An arginine on one strand of the target, a bacterial thioesterase, lies within reach of both chains of the antibody Fv described here. The heavy chain lays side chains against it, and the light chain offers it an acid. Structures and binding outcomes in this note are all generated by a prediction model; none is measured.

Target, thioesterase: MNSSPTTMPFQAYEAVVSDDWIDLNDHLNARYYGDLIYQAHELLSVRLGFDQAYVDATQHSKVVAESHLRYEREIRRGARIGVRSWLLAVDDKRLHFAHELLDLTGGFRAAFAEQLDLHVDLTARRVAPMPVALRDRLAALAETGRVAAGAAALPVGGAVRGVTI

Starting Fv, heavy then light chain: VH: EVQLVESGGGLVQPGKSLKLSCEASGFTSSNPVDHWVRQAPGRGLESVAYIRYDGSSQKYADAVKGRFTVSRDNAKNLLFLQMNILKSEDTAMYYCARFTLDGVYWGQGTMVTVSS VL: DIQMTQSPSSLPASLGDRVTINCQASQDVSIFLNWYQQKPGKAPKLLIYYAYILVDGVPSRFSGSGSGRDSSFTISSLESEDIGSYYCQQHKNDQATFGPGTKLEIK

Backbone model:
Amino acid sequence: MNSSPTTMPFQAYEAVVSDDWIDLNDHLNARYYGDLIYQAHELLSVRLGFDQAYVDATQHSKVVAESHLRYEREIRRGARIGVRSWLLAVDDKRLHFAHELLDLTGGFRAAFAEQLDLHVDLTARRVAPMPVALRDRLAALAETGRVAAGAAALPVGGAVRGVTI
Amino acid sequence: EVQLVESGGGLVQPGKSLKLSCEASGFTSSNPVDHWVRQAPGRGLESVAYIRYDGSSQKYADAVKGRFTVSRDNAKNLLFLQMNILKSEDTAMYYCARFTLDGVYWGQGTMVTVSS
Amino acid sequence: DIQMTQSPSSLPASLGDRVTINCQASQDVSIFLNWYQQKPGKAPKLLIYYAYILVDGVPSRFSGSGSGRDSSFTISSLESEDIGSYYCQQHKNDQATFGPGTKLEIK
């Protein structure tokens, strides 16, 4: 249990490229770029409150609706990697994220992603608004995420159907 | 709370050897790169050696190549710098520094003085 | 090897001034650049990492900008506790190279 405030960028996922992840070109297989980003996205989702306890209590969840992944550079065998993540915008039903996959060994960004998630009612099987307290807390966090993303000069915009502020 | 603590510094004559240790504690899970960074009195900072978290790769500054060896014992959370054939130019405060995704962590340093 | 330079080497300034220190790398280091403050007799203190990210607890008057080969560090309004030496440091390829430092002093 972590009682510290969530900060942006969120930086909890590190890994080392496994030999099992290498493709025929002796680089990280393209499928794993998304998998590494997804690992970080799941850690952030849990940190934001979208965990099993939330599902059990509300019968609501958050699901991916759109993603856009830009492959920028190859990652070599054995590279240390890390993912930085931002919550950028929230409205009553939608959450907009950005993610950077960094090659920490080589010292570069290897991939950049934007992602749109939707809040859903699992019983009704449709998009549904978040509880107001959750939505307000996440909107405040997204404000800090936008400031941090601007400071980092992230190439955010237009890749997914964004949340209008 | 994460912490790095250096030890093993002291006064030593030119040509002799000294081994520095750095004990890491409070780090949970990481694939860091660890550096030995030195600072001669009144001078800037210089990384003299680094080692990957698994010991698979090491590198040295030109000034210490062939004389210094960096190593680690992950079971004991220890990083080492073996310094052989010490010269007066090696007189400095020696820090261990751990590079992670969420920052760089420093010990408080251990002083090495090489003097006749 | 990547070489780092800093300018200026010495920076006299008055309280309340906006202070900027520049750092140049001989090769592209992307965002893999850190800024440190060092007080006499103390270990370096990380202020900014990955060019832009302010360490928790560091005052918001500190900021970093730039990437690639040219980066800068800014104190928006100098306070007396900000006196000390400042270093940039690249960490591309699991290496670390420090700039020569900037001594910030009260004018």
């Amino acid at each position: 249990m972590n009682s510290s405030p969530t900060t942006m960028p969120f930086q909890a996922y590190e890994a080392v490229v496994s030999d099992d992840w290498i493709d025929l070109n002796d680089h990280l297989n393209a499928r794993y770029y998304g998998d590494l980003i997804y690992q970080a996205h799941e850690l952030l989702s849990v940190r934001l409150g979208f965990d099993q306890a939330y599902v059990d209590a509300t019968q609501h969840s958050k699901v991916v609706a759109e993603s856009h992944l830009r492959y920028e550079r190859e990652i070599r065998r054995g590279a240390r990697i890390g993912v930085r993540s931002w919550l950028l915008a929230v409205d009553d039903k939608r959450l907009h994220f950005a993610h950077e996959l960094l090659d920490l060994t080589g010292g570069f960004r290897a991939a950049f992603a934007e992602q749109l998630d939707l809040h859903v009612d699992l019983t009704a099987r449709r998009v549904a608004p978040m509880p107001v307290a959750l939505r307000d807390r996440l909107a405040a966090l997204a404000e800090t995420g936008r400031v941090a993303a601007g400071a980092a000069a992230l190439p955010v915009g237009g890749a997914v159907r964004g949340v209008t502020i | 709370e994460v912490q790095l603590v250096e030890s093993g510094g002291g006064l030593v004559q030119p040509g002799k050897s000294l081994k520095l240790s750095c004990e890491a504690s409070g780090f949970t899970s990481s694939n860091p790169v660890d550096h030995w960074v030195r600072q001669a009195p009144g001078r800037g900072l210089e990384s003299v050696a680094y080692i990957r978290y698994d010991g698979s790769s090491q590198k040295y500054a030109d000034a210490v190549k062939g004389r210094f060896t960096v190593s680690r014992d992950n079971a004991k959370n220890l990083l080492f710098l073996q310094m052989n054939i010490l010269k007066s130019e090696d007189t400095a405060m020696y820090y261990c520094a751990r590079f992670t995704l969420d920052g760089v962590y420093w010990g408080q340093g251990t002083m090495v003085t090489v003097s006749s | 090897d990547i070489q780092m330079t800093q300018s200026p080497s010495s920076l006299p300034a008055s309280l309340g001034d906006r202070v900027t220190i520049n750092c140049q790398a001989s090769q592209d280091v992307s965002i893999f650049l850190n800024w440190y403050q060092q007080k006499p007799g103390k270990a370096p203190k990380l202020l900014i990492y990955y060019a832009y990210i302010l360490v928790d607890g560091v005052p918001s008057r500190f900021s970093g900008s730039g990437s690639g080969r040219d980066s800068s560090f800014t104190i928006s309004s100098l306070e007396s506790e900000d006196i000390g030496s400042y270093y940039c440091q690249q960490h591309k390829n699991d290496q670390a190279t420090f700039g020569p430092g900037t001594k910030l002093e009260i004018k």

Residues are numbered sequentially along each chain, not by an antibody scheme. The arginine is target R80. In the starting model, heavy N31, V33, R52 and Y53 gather around it, and light D94 forms a salt bridge with it. Heavy L101 packs on target Q11, E14, G82 and L104. Light I31, F32 and Y50 cover a patch that includes target L102, L104 and F108, while light Y52 and I53 reach target A151, A152, P9 and R84. Each variant below is compared with the reference, the best design so far, and replaces it only if predicted to bind better.

## Light F32H and Y50N

Light F32H with Y50N in the binder, when compared with the reference, is predicted to produce far looser binding. In the reference, F32 packs on target L104, G107 and F108, and Y50 on R84, L102 and L104. The model finds no dependable placement for the variant, so its new contacts cannot be read. A likely reason is that both replacements are smaller and more polar than the aromatic rings they remove from a largely hydrophobic patch. The reference stands.

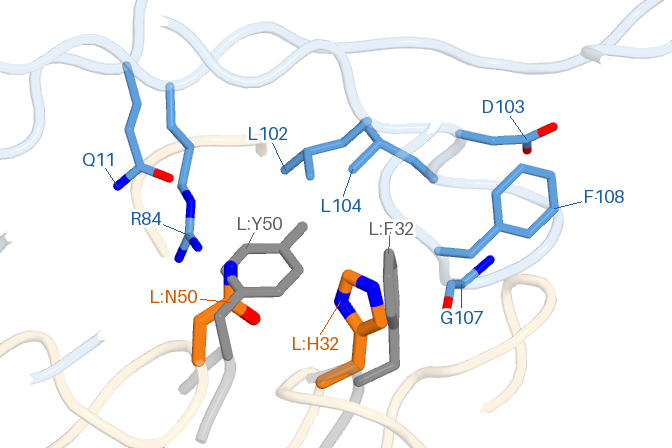
Light F32H and Y50N, with the old side chains gray, the new ones orange and target residues including R84, L102, L104 and F108 blue. The close-ups each come from a single predicted structure, whose polar contacts are dashed; the description keeps to bonds found in a majority of the models.

## Light Y52W and I53Y

The modeled complex suggests that light Y52W with I53Y, versus the reference, does not appreciably change binding to the target. W52 keeps its packing on target A152 but loses A151. Y53 still packs on P9 and R84, adds W86 and A152, and hydrogen-bonds to R84. Light K92 also moves out of range of the like-charged target R73. The gains and losses may simply offset each other. The reference is retained.

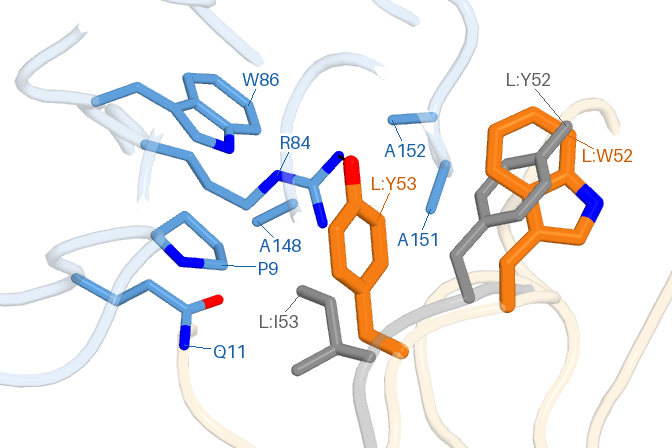
Light Y52W and I53Y beside target P9, R84, W86, A151 and A152.

## Heavy R52K and light Y49F

Against the target, the form with heavy R52K and light Y49F is predicted to perform far worse than the reference. Heavy R52 hydrogen-bonds through its side chain to the backbone of target G78 and packs on R80; light Y49 hydrogen-bonds to target Q11. The variant yields no trustworthy interface to compare. One probable factor is that phenylalanine lacks the hydroxyl of tyrosine and cannot keep the bond to Q11. Lysine preserves the positive charge at heavy 52, and its share of the loss is unknown. The reference is unchanged.

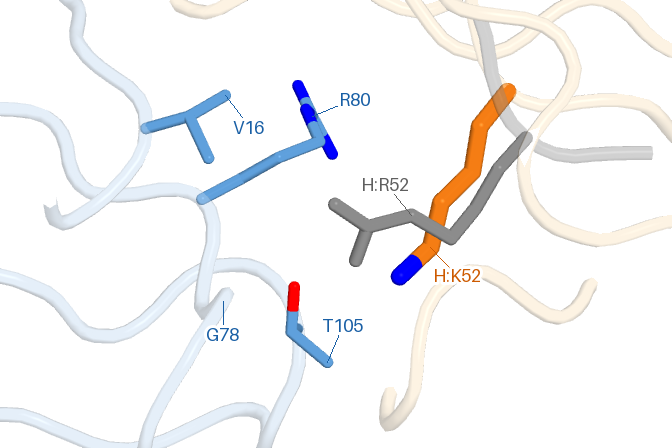
Heavy R52K near target V16, G78, R80 and T105.

## Heavy L101G and light D94H

For binding to the target, heavy L101G with light D94H is predicted to be strongly detrimental. Heavy L101 packs on target Q11, E14, G82 and L104, and its backbone hydrogen-bonds to E14. Light D94 holds the salt bridge to target R80 and pairs backbone to backbone with T105. No reliable pose emerges for the variant. Glycine has no side chain to fill the leucine's place, and histidine lacks the aspartate's negative charge, so either mutation could plausibly contribute. The reference stays in place.

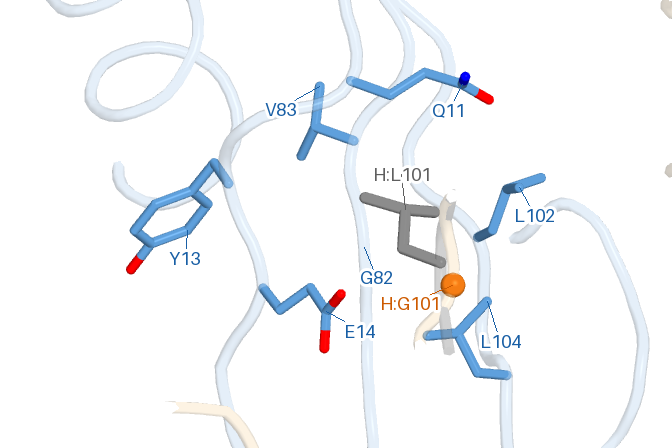
Heavy L101G, laid onto the earlier design's pose, near target Q11, E14, G82 and L104.

## Heavy V33D and light Y52V

Heavy V33D with light Y52V in the binder, when compared with the reference, is predicted to produce far looser binding. Heavy V33 packs on target R80, and light Y52 packs on A151 and A152. An acid near an arginine might look attractive, but the model does not settle on a complex that would show such a pairing. The shorter, non-aromatic V52 probably covers less of the two alanines; the pair leaves the individual effects unresolved. The reference does not change.

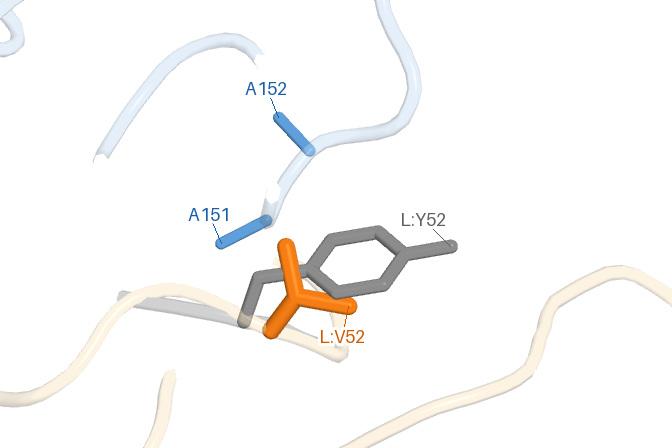
Light Y52V, laid onto the earlier design's pose, beside target A151 and A152.

## Light Y52S and I53V

The modeled complex suggests that light Y52S with I53V, versus the reference, greatly loosens binding to the target. The original tyrosine packs on target A151 and A152, and the isoleucine on P9 and R84. Both replacements are smaller, and serine also removes the aromatic ring, which probably reduces coverage here. The prediction gives no firm placement, so this remains an inference. The reference is kept.

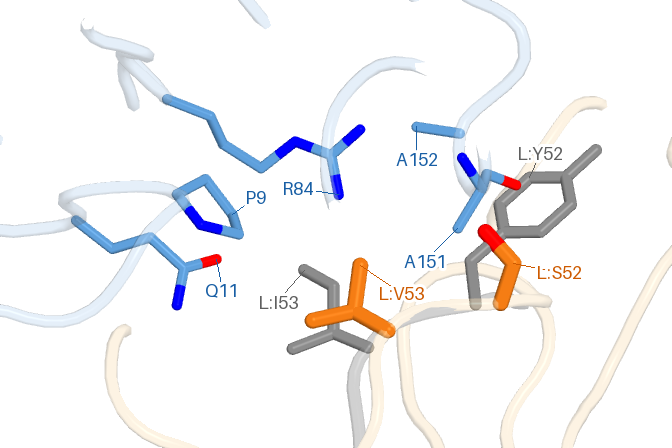
Light Y52S and I53V, laid onto the earlier design's pose, near target P9, R84, A151 and A152.

## Heavy S30T and light I31F

Against the target, the form with heavy S30T and light I31F is predicted to perform better than the reference. Heavy residue 30 has no steady target contact before or after the mutation. Light I31 packs on target L102; F31 keeps that contact and adds R109. The larger aromatic side chain likely accounts for the wider reach, although the test does not separate the two mutations. This variant becomes the new reference.

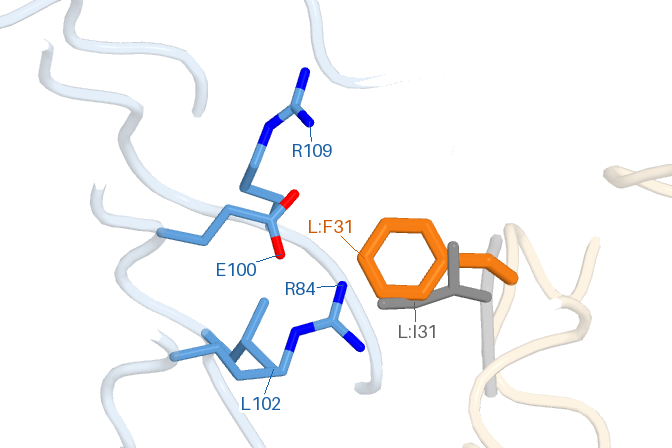
Light I31F near target R84, E100, L102 and R109.

## Heavy D102N and light I53T

For binding to the target, heavy D102N with light I53T is predicted to be strongly beneficial. Heavy D102 packs on target Q11, whereas the side chain of N102 hydrogen-bonds to the Q11 backbone. Light I53 packs on target P9 and R84; T53 keeps P9 and exchanges its packing on R84 for a hydrogen bond. Heavy L101 also gains packing on R84. The new polar contacts plausibly help, but the gain cannot be divided between the mutations. Both are carried forward in the new reference.

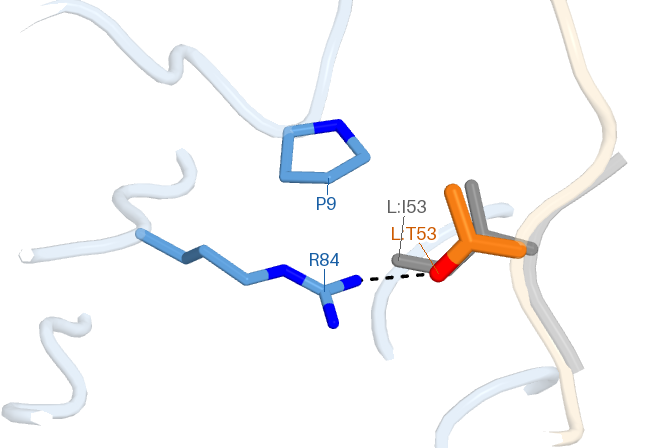
Light I53T near target P9 and R84.

## Light Y52F and N93Y

Light Y52F with N93Y in the binder, when compared with the reference, is predicted to produce far looser binding. Y52 packs on target A151 and A152, and N93 forms a backbone-to-backbone hydrogen bond with T105. The variant has no well-defined modeled pose. Tyrosine is much bulkier than asparagine and may fit poorly at light 93. Phenylalanine retains the ring at 52, and the known contacts do not explain why losing its hydroxyl would matter. The reference holds.

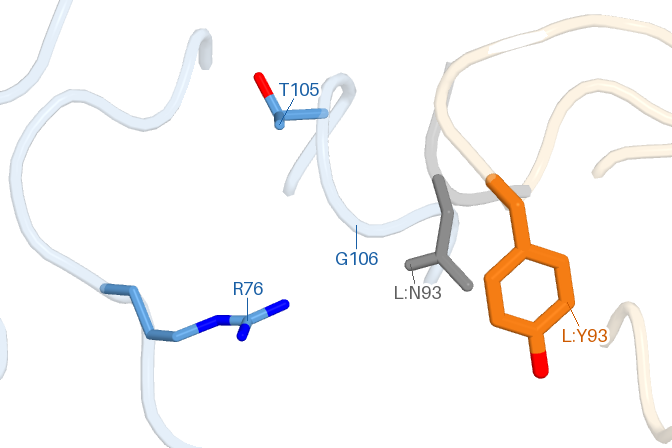
Light N93Y, laid onto the earlier design's pose, near target R76, T105 and G106.

## Light Y52F and D94N

The modeled complex suggests that light Y52F with D94N, versus the reference, greatly loosens binding to the target. Y52F returns with a different partner. D94 makes a salt bridge to target R80, along with packing and a backbone pairing at T105. Asparagine is close in size but uncharged, so it cannot maintain the salt bridge, a probable contributor. The model offers no secure interface for the variant, and the role of Y52F stays unresolved. The reference carries on.

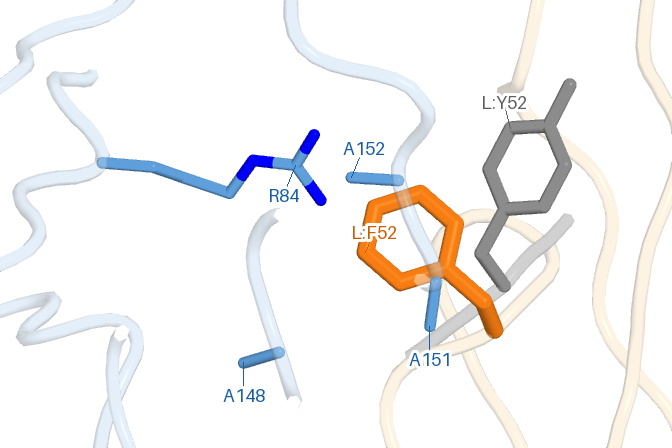
Light Y52F near target R84, A148, A151 and A152.

## Light T53D and D94E

Against the target, the form with light T53D and D94E is predicted to perform far worse than the reference. The binder shifts on the target. D53 only grazes Q11, losing both the packing on P9 and the hydrogen bond to R84. E94 keeps its negative charge but forms its salt bridge with target R76 instead of R80, and its backbone pairs with G106 instead of T105. Heavy S29, N31 and V33 lose contacts with E14, V16 and R80, respectively. The longer acid may favor this displaced arrangement. The reference is not replaced.

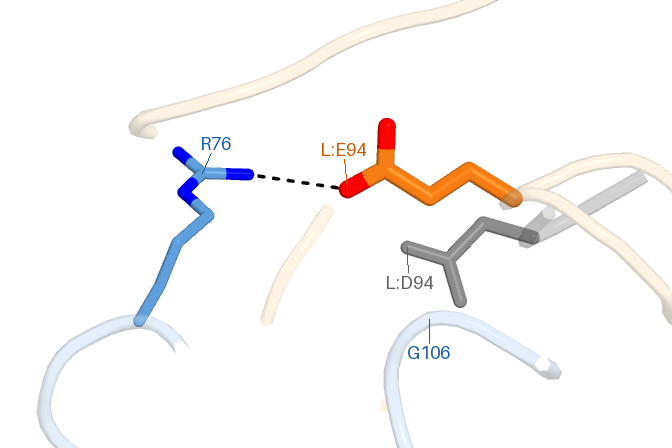
Light D94E near target R76 and G106, with the old binder laid onto the new pose.

## Light F32L and D56Y

For binding to the target, light F32L with D56Y is predicted to be strongly detrimental. F32 packs on target L102, L104, G107 and F108; L32 keeps only G107. Y56 retains the contact of D56 with T7 and adds P5. Heavy L101 loses R84, and heavy Y53 loses V16. The smaller, non-aromatic leucine probably leaves much of the hydrophobic patch uncovered. The reference persists.

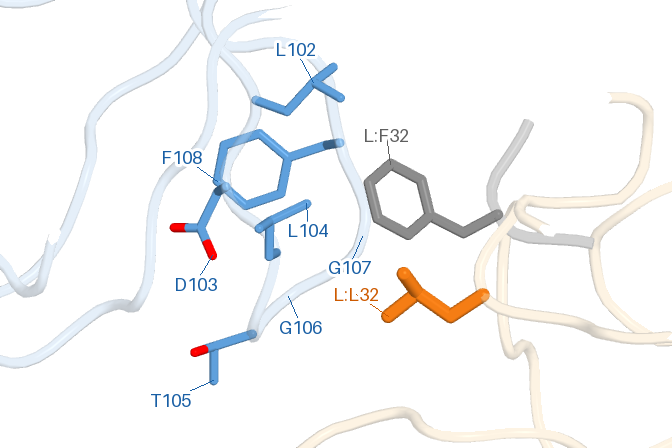
Light F32L near target L102, L104, G107 and F108.

## Heavy Q58T and light Q95E

Heavy Q58T with light Q95E in the binder, when compared with the reference, is predicted to produce equivalent binding. Neither position has a steady target contact before or after mutation, which is consistent with the small effect. The reference is maintained.

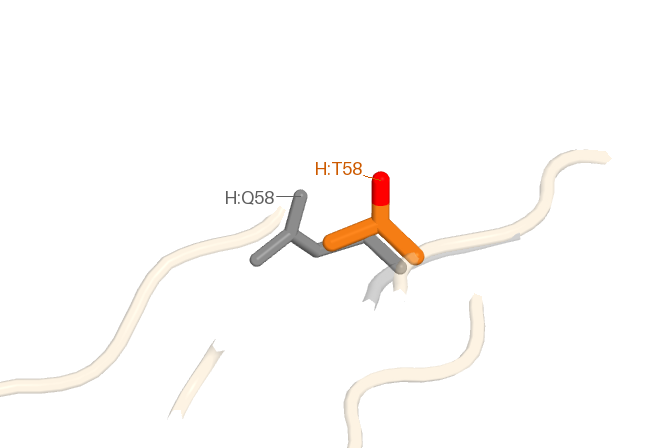
Heavy Q58T, with no target residue close enough to be drawn.

## Light V29Y and Y50R

The modeled complex suggests that light V29Y with Y50R, versus the reference, loosens binding to the target. Residue 29 makes only marginal contact with target G107 in either form. R50 gains a hydrogen bond to Q11 and keeps L102, but its positive charge now sits close to target R84, where Y50 had packed. That repulsion is a plausible cost. Heavy L101 also loses R84, and light K92 loses its packing on G107. The reference survives.

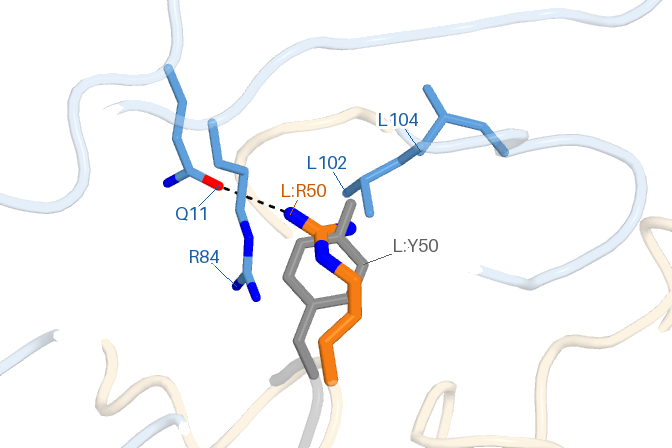
Light Y50R near target Q11, R84, L102 and L104.

## Light S30N and F31L

Against the target, the form with light S30N and F31L is predicted to perform on a par with the reference. N30 packs on target F108, and its side chain hydrogen-bonds to the backbone of R109. L31 makes only slight contact with E100, L102 and R109, where F31 packs firmly on the latter two. The gain at 30 may compensate for the weaker coverage at 31. The reference remains.

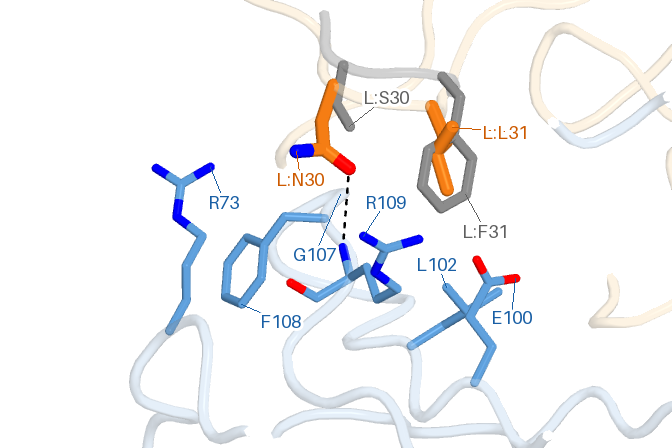
Light S30N and F31L near target L102, F108 and R109.

## Light F31E and T53F

For binding to the target, light F31E with T53F is predicted to be strongly detrimental. F31 packs on target L102 and R109, but E31 makes no steady contact, not even a salt bridge to R109. F53 packs on P9, R84 and A152 but loses the hydrogen bond of T53 to R84. Replacing a hydrophobic ring with a charged side chain probably hurts at 31, though the pair does not isolate it. The reference is unaltered.

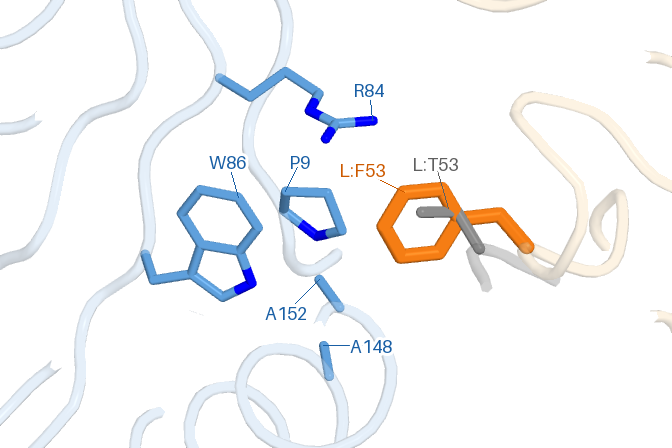
Light T53F near target P9, R84, W86 and A152.

## Heavy P32F and light F32L

Heavy P32F with light F32L in the binder, when compared with the reference, is predicted to produce far looser binding. Heavy 32 touches target R80 only lightly in both forms. Light L32 again retains G107 and loses L102, L104 and F108, consistent with leucine being too small to cover the patch. Light F31 also loses R109, while light S30 gains contacts with G107. The reference is again the better design.

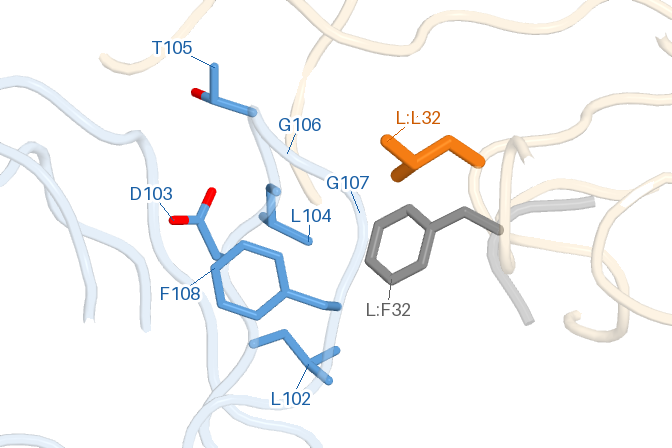
Light F32L near target L102, L104, G107 and F108.

## Final design

The best design carries heavy S30T and D102N with light I31F and I53T, and is predicted to bind far better than the starting Fv.

Final Fv, heavy then light chain: VH: EVQLVESGGGLVQPGKSLKLSCEASGFTSTNPVDHWVRQAPGRGLESVAYIRYDGSSQKYADAVKGRFTVSRDNAKNLLFLQMNILKSEDTAMYYCARFTLNGVYWGQGTMVTVSS VL: DIQMTQSPSSLPASLGDRVTINCQASQDVSFFLNWYQQKPGKAPKLLIYYAYTLVDGVPSRFSGSGSGRDSSFTISSLESEDIGSYYCQQHKNDQATFGPGTKLEIK

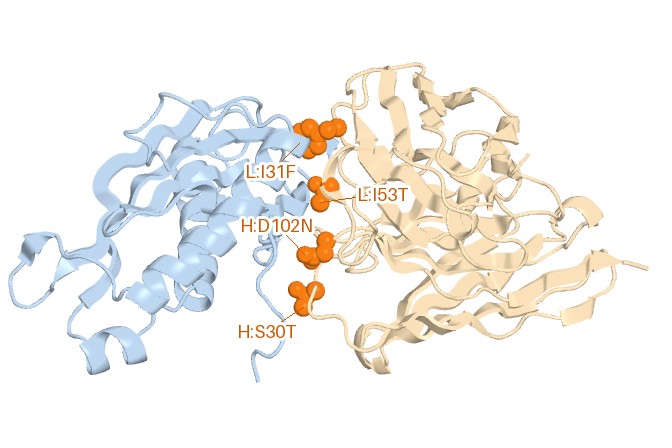
The whole final complex, with the target pale blue, the binder pale orange and the side chains that differ from the start shown as orange spheres.

## What the predictions favor

The predictions favor an aromatic side chain at light 32 over the target patch formed by L102, L104, G107 and F108. Leucine fares badly there with two different partners, and histidine fails in another pair. Light 31 favors a hydrophobic residue: phenylalanine reaches R109, leucine is tolerated alongside S30N, and glutamate appears unsuitable. At light 50, tyrosine is preferred to asparagine or arginine, with positive charge near target R84 a particular concern.

Light 94 favors aspartate, whose salt bridge to target R80 accompanies the best pose; histidine, asparagine and the longer glutamate all occur in poor variants. Light 53 suits threonine, a small polar residue that bonds to R84. Light 52 is best left as tyrosine: tryptophan is tolerated in one pair, while valine, serine and phenylalanine appear only in failures.

On the heavy chain, the model favors leucine at 101, asparagine at 102, and the original valine and arginine at 33 and 52. Because mutations are always paired, these preferences are provisional wherever no variant separates them.